Target, hemagglutinin from Pseudomonadota (possibly one domain of it): MKNSVQKSSQQYQGQSVYKATDDVGEYIKKGDQFYLDGQHKDHLEVFDKRGNFRAVLNLDGSLNEAKTKAAEGRKFK
Starting binder, a nanobody: QVQLQESGGGLVQPGGSLRLSCAASGSISSFAVIGWYRQPPGKQREWVATIFVGDDTNYADSVKGRFAISRDNAKNTVYLQMNDLKPEDTAVYYCNAFGRRRNSWGQGTQVTVSS

Residues are numbered sequentially along each chain as shown. The structures and binding outcomes reported here are predicted, not measured.

The binding site combines strand residues of the target, among them Val5, Lys7, Tyr18, Leu36 and Leu44, with loop residues such as Asn3, Asp22, Val24, Gly25, Lys41, Leu59 and Asp60. It therefore offers greasy and aromatic surface beside both positive and negative charge. In the starting model, CDR2 of the binder covers the strands: Phe52 packs on Tyr18, Leu36 and Leu44, and Asp56 forms a salt bridge with Lys7. CDR3 reaches the loops, where Phe98 packs around Val24 and Gly61 and Arg100 pairs with Asp22. Framework residues Tyr37, Trp47 and Trp105 border Leu59 and Asp60. Each mutant below is built on the template, meaning the best design up to that point, and is compared with it.

The first mutant carries Val53 to Pro in CDR2. The valine packs on target residues Val5 and Tyr18. For this binder, the substitution is predicted to be binding-neutral, and the template stays unchanged. Pro53 packs on the same two residues, so one modest nonpolar side chain appears to replace another at little cost.

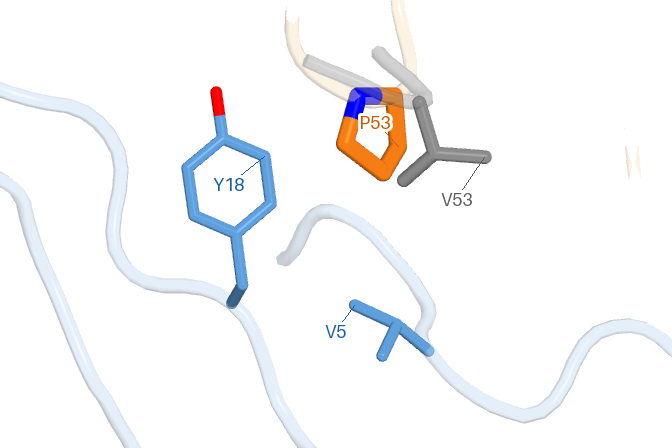
Val53 to Pro beside target residues Val5 and Tyr18, with the old side chain in gray, the new one in orange and the target in blue. Dashes in these pictures mark polar contacts in a single prediction; some don't hold up in repeat predictions, and the text doesn't count them.

The next mutant combines Ser29 to Leu in CDR1 with Phe52 to Leu in CDR2. Ser29 hydrogen-bonds to target Asn3, while Phe52 packs on Tyr18, Leu36 and Leu44. Together the two substitutions are predicted to improve affinity for the target, and both enter the template. Leu29 keeps only a slight contact with Asn3, and Leu52 holds Tyr18 and Leu36 but not Leu44. Elsewhere, Thr50 now packs on Leu59 and the backbone of Gly54 hydrogen-bonds to Lys7. These gains may offset the lost contacts, but the pair does not show which substitution matters.

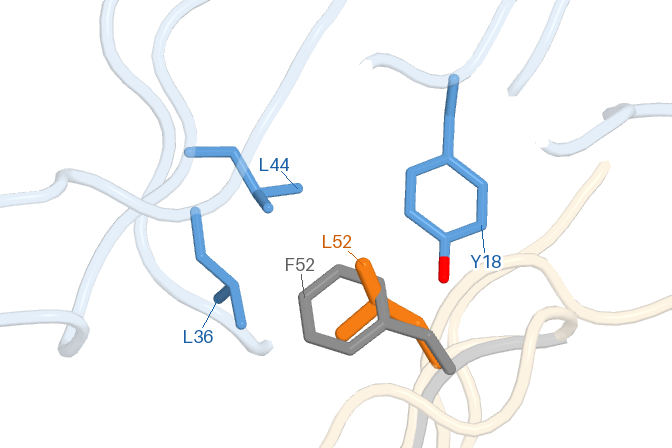
Phe52 to Leu near target residues Tyr18, Leu36 and Leu44.

Phe31 to Leu in CDR1 and Arg102 to Met in CDR3 are tested together. Neither original side chain has a steady contact with the target. The complex between the target and this variant is predicted to bind more tightly than the template, so both substitutions are carried forward. The new contacts are marginal: Leu31 grazes Ser4 and Met102 grazes Gly25. Tyr37 and Trp105 gain packing on Asp60, while Phe98 loses Ile28. The direct contacts do not explain the improvement, and the two contributions cannot be separated.

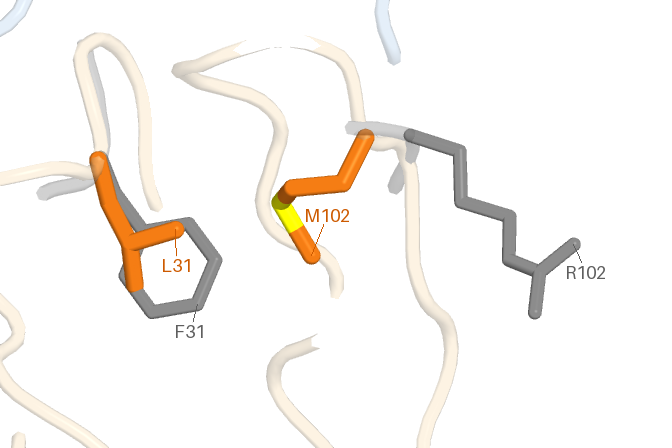
Phe31 to Leu and Arg102 to Met, with no target residue close enough to be drawn.

Another double mutant pairs Ala32 to Asn in CDR1 with Gly54 to Ser in CDR2. Ala32 packs on target Val5, and the backbone of Gly54 hydrogen-bonds to Lys7 and Tyr18. For this binder, the pair is predicted to hinder binding strongly, and the template is kept. Asn32 still packs on Val5 and adds Val24 and a hydrogen bond to Ser4; Ser54 packs on Lys7 and hydrogen-bonds to Tyr18. Leu52, however, loses Leu36, and Val53 loses Tyr18. One possible reason is that polar Asn32 suits the nonpolar neighborhood of Val5 poorly, though the pairing leaves this open.

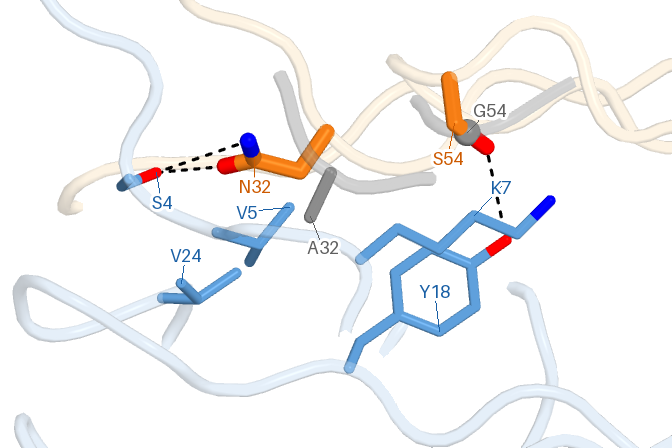
Ala32 to Asn and Gly54 to Ser around target residues Ser4, Val5, Lys7, Tyr18 and Val24.

Gly54 to Val is a single substitution in CDR2, at the glycine whose backbone hydrogen-bonds to target Lys7 and Tyr18. It is predicted to weaken affinity for the target, so Gly54 remains in the template. Val54 packs on the same two residues, but the hydrogen bonds are gone. A likely reason is that valine, being nonpolar, has no side-chain polar group to replace them.

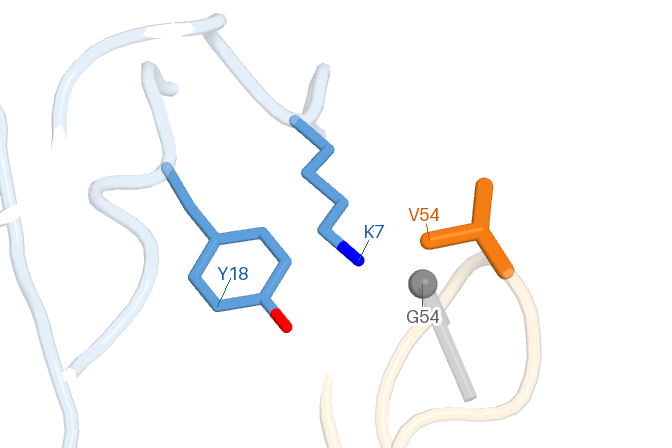
Gly54 to Val beside target residues Lys7 and Tyr18.

Leu31 to Phe in CDR1 is now combined with Phe98 to Leu in CDR3. Leu31 only grazes target Ser4, whereas Phe98 packs on Val24, Leu44, Asp60 and Gly61. The complex with this variant is predicted to bind less tightly than the template, which is retained. Phe31 contacts Ser4 no better than leucine does. Leu98 keeps Val24 and Gly61 but loses Leu44 and Asp60, and Tyr37 also gives up its packing on Asp60. The smaller, non-aromatic side chain probably fills the CDR3 contact less well, although Phe31 may contribute to the loss.

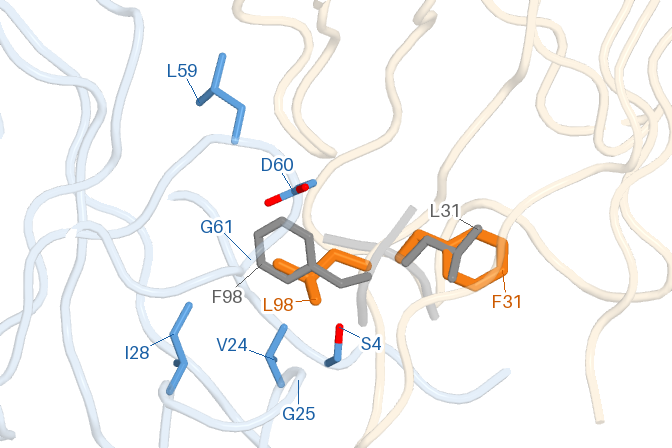
Leu31 to Phe and Phe98 to Leu near target residues Ser4, Val24, Asp60 and Gly61.

Ser27 to Met in CDR1 accompanies Asn58 to Thr in CDR2. Ser27 has no steady target contact; Asn58 packs on Lys41 and hydrogen-bonds to the backbone of His40 and Lys41. For this binder, the pair is predicted to be close to binding-neutral, and neither substitution is kept. Met27 also finds no steady contact. Thr58 retains the bond to the Lys41 backbone and packs on Leu36. Threonine is itself small and polar, which may be why the exchange is tolerated.

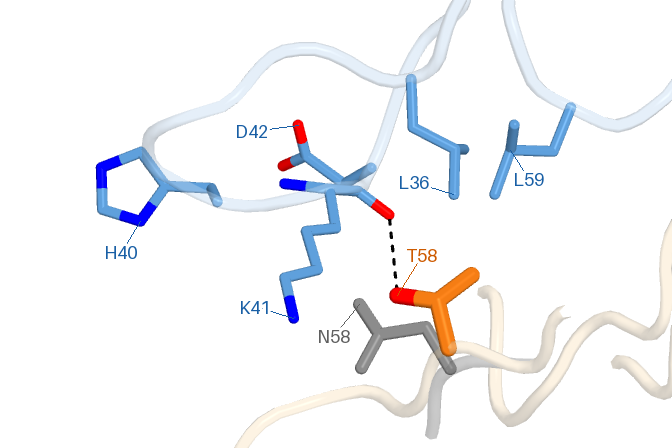
Asn58 to Thr around target residues Leu36, His40 and Lys41.

In the next mutant, Leu52 returns to Phe in CDR2 and Arg100 changes to Ser in CDR3. Leu52 packs on target Tyr18 and Leu36. Arg100 packs on and forms a salt bridge with Asp22, and hydrogen-bonds to the backbone of Lys2. The pair is predicted to leave affinity for the target about as it is, and the template does not change. Phe52 regains Leu44, while Ser100 keeps a hydrogen bond to Asp22 without the charge pairing. Serine's remaining polar contact and the wider reach of phenylalanine may balance the loss of arginine, but the pair cannot test this.

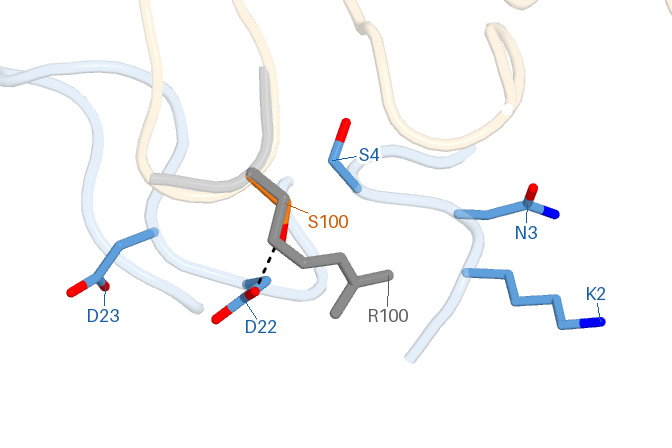
Arg100 to Ser near target residues Lys2 and Asp22.

Ser30 to Glu in CDR1 is joined by Asp56 to Leu in CDR2. The backbone of Ser30 hydrogen-bonds to target Ser4, and Asp56 forms a salt bridge with Lys7 and a hydrogen bond to Tyr18. The complex with this variant is predicted to bind less tightly than the template, which stays in place. Glu30 keeps the backbone bond. Leu56 makes only slight contact with Gln15, Tyr18 and Leu36, and Gly54 loses its backbone bonds to Lys7 and Tyr18. An uncharged leucine cannot pair with Lys7, which plausibly accounts for much of the loss, though Glu30 is not excluded.

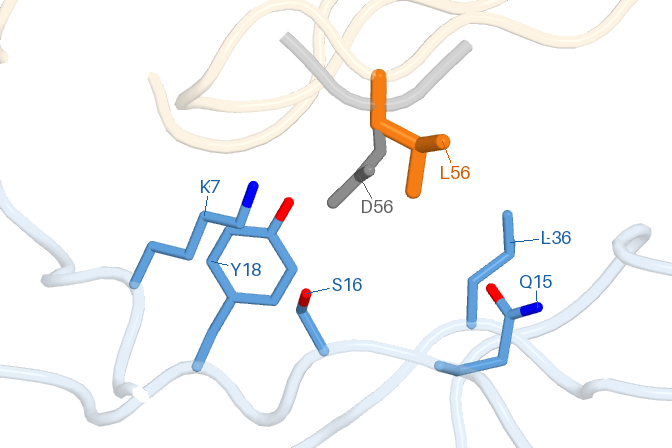
Asp56 to Leu beside target residues Lys7, Tyr18 and Leu36.

Two neighboring CDR3 residues change next: Phe98 to Tyr and Gly99 to Phe. Phe98 packs on target Val24, Leu44, Asp60 and Gly61, while Gly99 shares a backbone-to-backbone hydrogen bond with Gly25. For this binder, the pair is predicted to hinder binding severely, and the template is unchanged. The model does not place either new side chain reliably, so no replacement contacts can be read. The added bulk at position 99 is a possible cause, but the two effects remain joined.

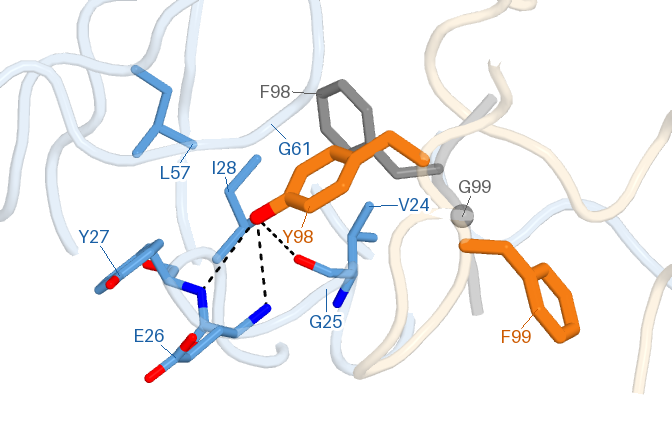
Phe98 to Tyr and Gly99 to Phe near target residues Val24, Gly25, Ile28 and Gly61.

Val53 to Ile is a single CDR2 substitution. As before, the valine packs on target Val5 and Tyr18. The substitution is predicted to improve affinity for the target, and Ile53 joins the template. Ile53 nevertheless shows only a slight contact with Val5 and none with Tyr18. The side chain remains nonpolar and is slightly larger, but the listed contacts do not explain the gain.

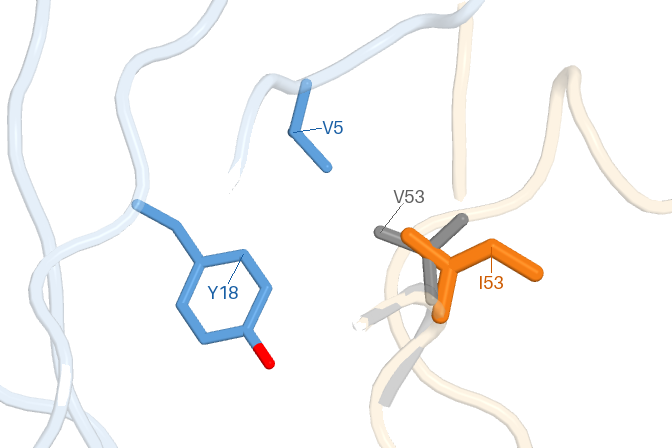
Val53 to Ile beside target residues Val5 and Tyr18.

Ala32 to His in CDR1 and Gly54 to Arg in CDR2 form another pair. Ala32 packs on target Val5, and the backbone of Gly54 hydrogen-bonds to Lys7 and Tyr18. The complex with this variant is predicted to bind far less tightly than the template, which is retained. Neither new side chain has a dependable modelled position. Arginine brings positive charge close to Lys7, a plausible source of repulsion, but the larger, polar His32 could be equally responsible.

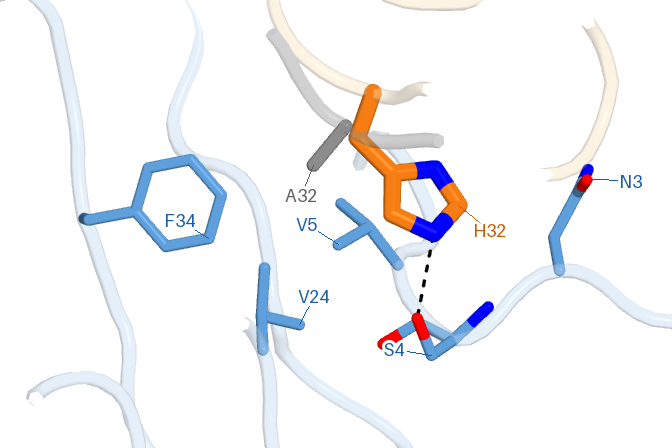
Ala32 to His near target residues Asn3, Ser4, Val5 and Val24.

Thr50 to Pro changes a CDR2 residue that packs on target Leu59. For this binder, the substitution is predicted to hinder binding severely, so Thr50 stays. Pro50 still packs on Leu59, and Ile53 even gains packing on Val5 and Tyr18. Against this, Ala32 loses Val5, Tyr37 loses its packing on Asp60 and Phe98 loses Leu44. The local contact survives, so the scale of the loss is not fully explained.

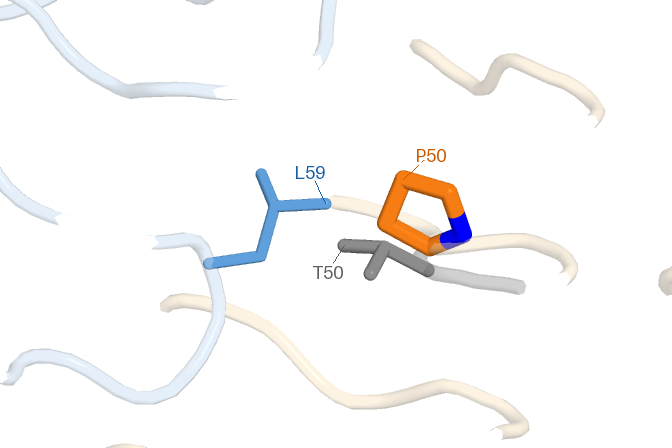
Thr50 to Pro beside target residue Leu59.

Asn96 to Lys lies in CDR3, where the asparagine packs on target Asp60. The substitution is predicted to weaken affinity for the target greatly, and the template keeps Asn96. Lys96 hydrogen-bonds to the backbone of Asp60, but Arg101 loses its salt bridge with Asp22 and its backbone bond with Asp23, and Asn103 loses its bond to the Asp60 backbone. The longer, charged side chain may fit only at the expense of these neighboring contacts.

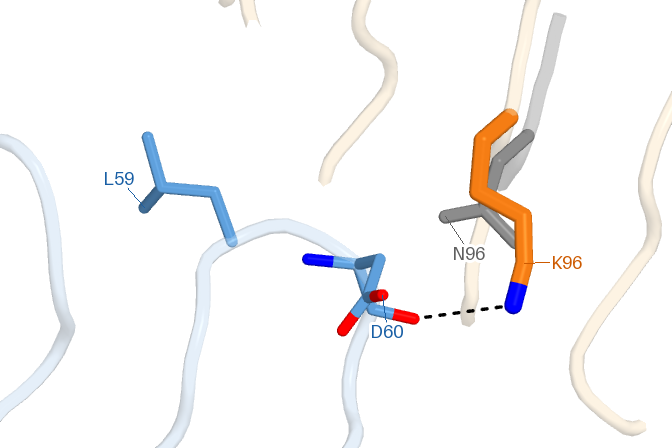
Asn96 to Lys near target residues Leu59 and Asp60.

Ile53 to Met in CDR2 is paired with Gly99 to Trp in CDR3. Ile53 makes slight contact with target Val5, and Gly99 shares its backbone hydrogen bond with Gly25. The complex with this variant is predicted to bind far less tightly than the template, which does not change. Met53 packs on Asn3 and Val5, and Trp99 preserves the bond with Gly25. However, Ser30 loses its backbone bond to Ser4, Tyr37 its packing on Asp60 and Arg100 its packing on Asp22. The bulk of tryptophan may disturb the surrounding interface, although this pair alone cannot establish that.

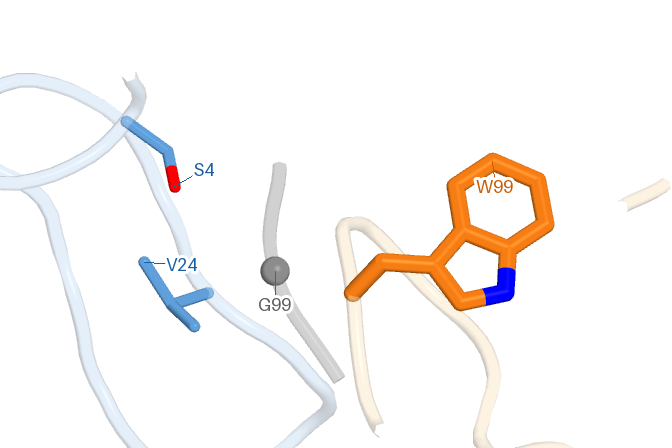
Gly99 to Trp, from the mutant that also carries Ile53 to Met, near target residues Ser4 and Val24.

Gly99 to Trp is also tested alone, against the same backbone bond with target Gly25. For this binder, the single substitution is predicted to hinder binding severely, and glycine remains in the template. Trp99 has no trustworthy modelled position, so its contacts cannot be compared. The result does show that tryptophan is sufficient for a large predicted loss without Met53, most simply because a large side chain replaces none at all.

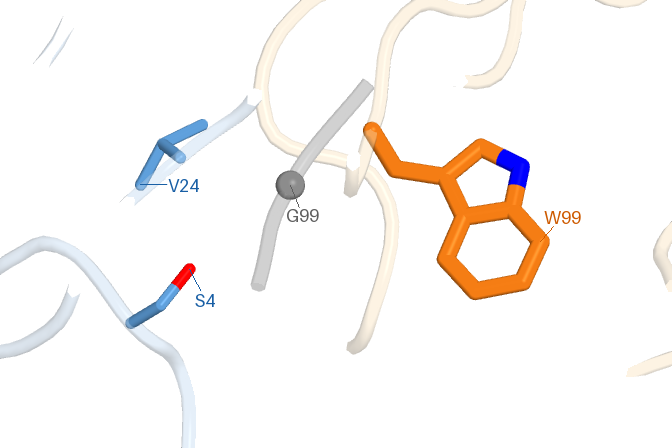
Gly99 to Trp as a single substitution near target residues Ser4 and Val24.

Leu31 to Phe in CDR1 now accompanies Phe98 to Tyr in CDR3. Leu31 grazes target Ser4, and Phe98 packs on Val24, Gly25, Leu44, Asp60 and Gly61. The pair is predicted to weaken affinity for the target greatly, and neither substitution is kept. Phe31 has no steady contact. Tyr98 retains most of the packing, adds Leu57 and hydrogen-bonds to the Val24 backbone, yet Leu44 is lost, as are Arg101's contacts with Asp22 and Asp23. The extra hydroxyl may suit this largely nonpolar contact poorly, but Phe31 clouds the comparison.

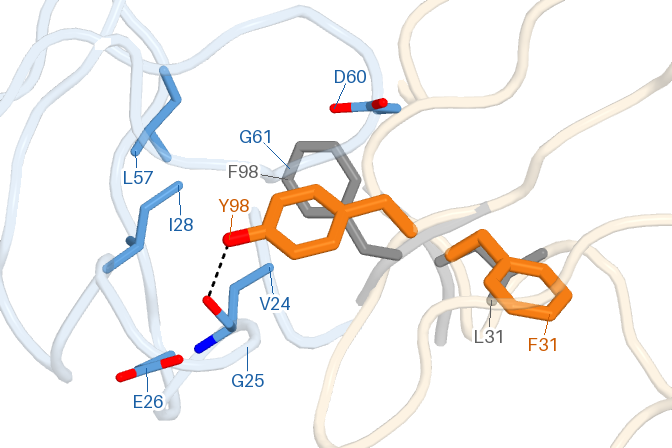
Leu31 to Phe and Phe98 to Tyr around target residues Val24, Gly25, Leu57, Asp60 and Gly61.

Leu52 to Tyr in CDR2 is combined with Arg101 to His in CDR3. Leu52 packs on target Tyr18 and Leu36; Arg101 forms a salt bridge with Asp22 and a backbone-to-backbone bond with Asp23. The complex with this variant is predicted to bind far less tightly than the template, which is retained. The model gives no reliable position for either new side chain. Histidine is a weaker partner for Asp22 because it is often uncharged, but the polar Tyr52 may also contribute.

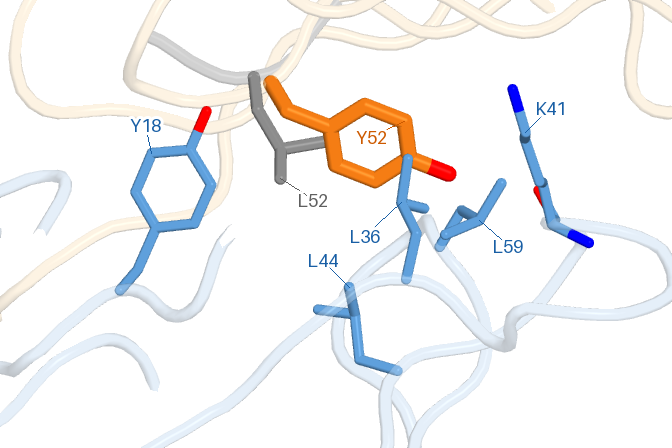
Leu52 to Tyr, laid onto the template's pose, near target residues Tyr18, Leu36 and Leu44.

Gly54 to Tyr and Asn58 to Ser change CDR2 together. The backbone of Gly54 hydrogen-bonds to target Lys7 and Tyr18, while Asn58 packs on Lys41 and hydrogen-bonds to the backbone of His40 and Lys41. For this binder, the pair is predicted to help binding, and both substitutions enter the template. Tyr54 hydrogen-bonds to Asn3 and to the Val5 backbone, and packs on Val5, Gln6, Lys7 and Tyr18. Ser58 keeps its packing and backbone bond at Lys41 but loses the bond at His40. The large aromatic side chain with its polar hydroxyl probably supplies much of the gain, though Ser58 is not tested separately.

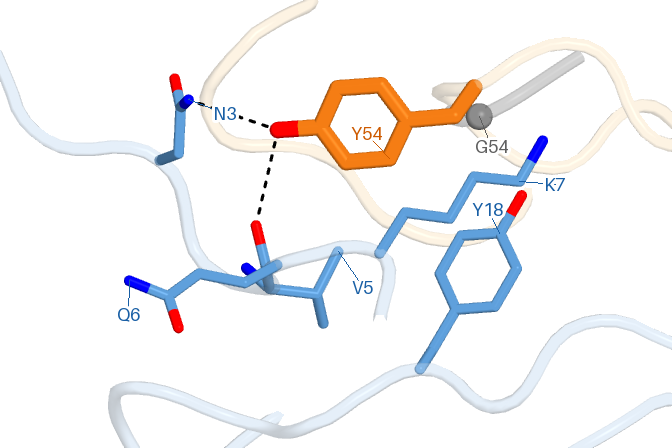
Gly54 to Tyr among target residues Asn3, Val5, Gln6, Lys7 and Tyr18.

This last template is the best design overall, and it is predicted to bind far more tightly than the starting binder. It carries Ser29 to Leu, Phe31 to Leu, Phe52 to Leu, Val53 to Ile, Gly54 to Tyr, Asn58 to Ser and Arg102 to Met.

Final binder: QVQLQESGGGLVQPGGSLRLSCAASGSILSLAVIGWYRQPPGKQREWVATILIYDDTSYADSVKGRFAISRDNAKNTVYLQMNDLKPEDTAVYYCNAFGRRMNSWGQGTQVTVSS

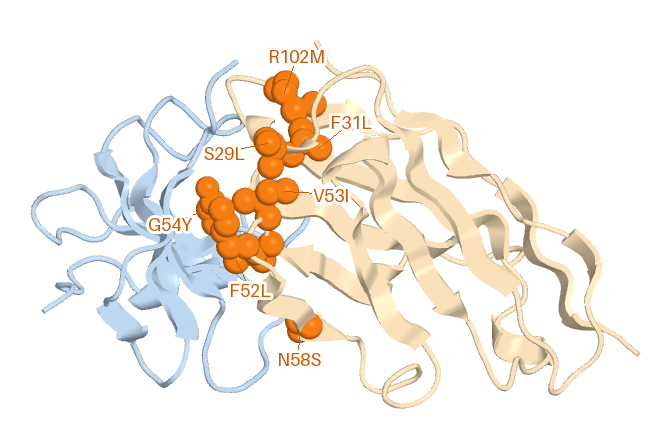
The whole final complex, with the target in pale blue, the binder in pale orange and the side chains that differ from the start shown as orange spheres.

Taken together, the predictions favor a binder that matches each part of this mixed surface. In CDR2, position 54 favors a large aromatic side chain that can also hydrogen-bond near Asn3, Val5, Lys7 and Tyr18; valine lacks that polarity, and serine and arginine fare badly in pairs. Position 52 accepts leucine or phenylalanine against Tyr18 and Leu36, while tyrosine is doubtful. Position 53 favors isoleucine for reasons the contacts do not reveal. Asp56 suits Lys7 through its negative charge, position 58 accepts small polar residues near Lys41, and proline is best avoided at position 50.

In CDR3, phenylalanine is the favored residue at position 98, beside Val24 and Gly61, though both alternatives come with other substitutions. Glycine is favored at position 99, where tryptophan alone is costly, and asparagine at position 96, where lysine is costly. Arg101 suits the negative charge of Asp22, whereas the need for Arg100 is less certain because serine is tolerated alongside Phe52. In CDR1, small, nonpolar Ala32 is the safer choice next to Val5, with the caution that both of its replacements are tested only in pairs.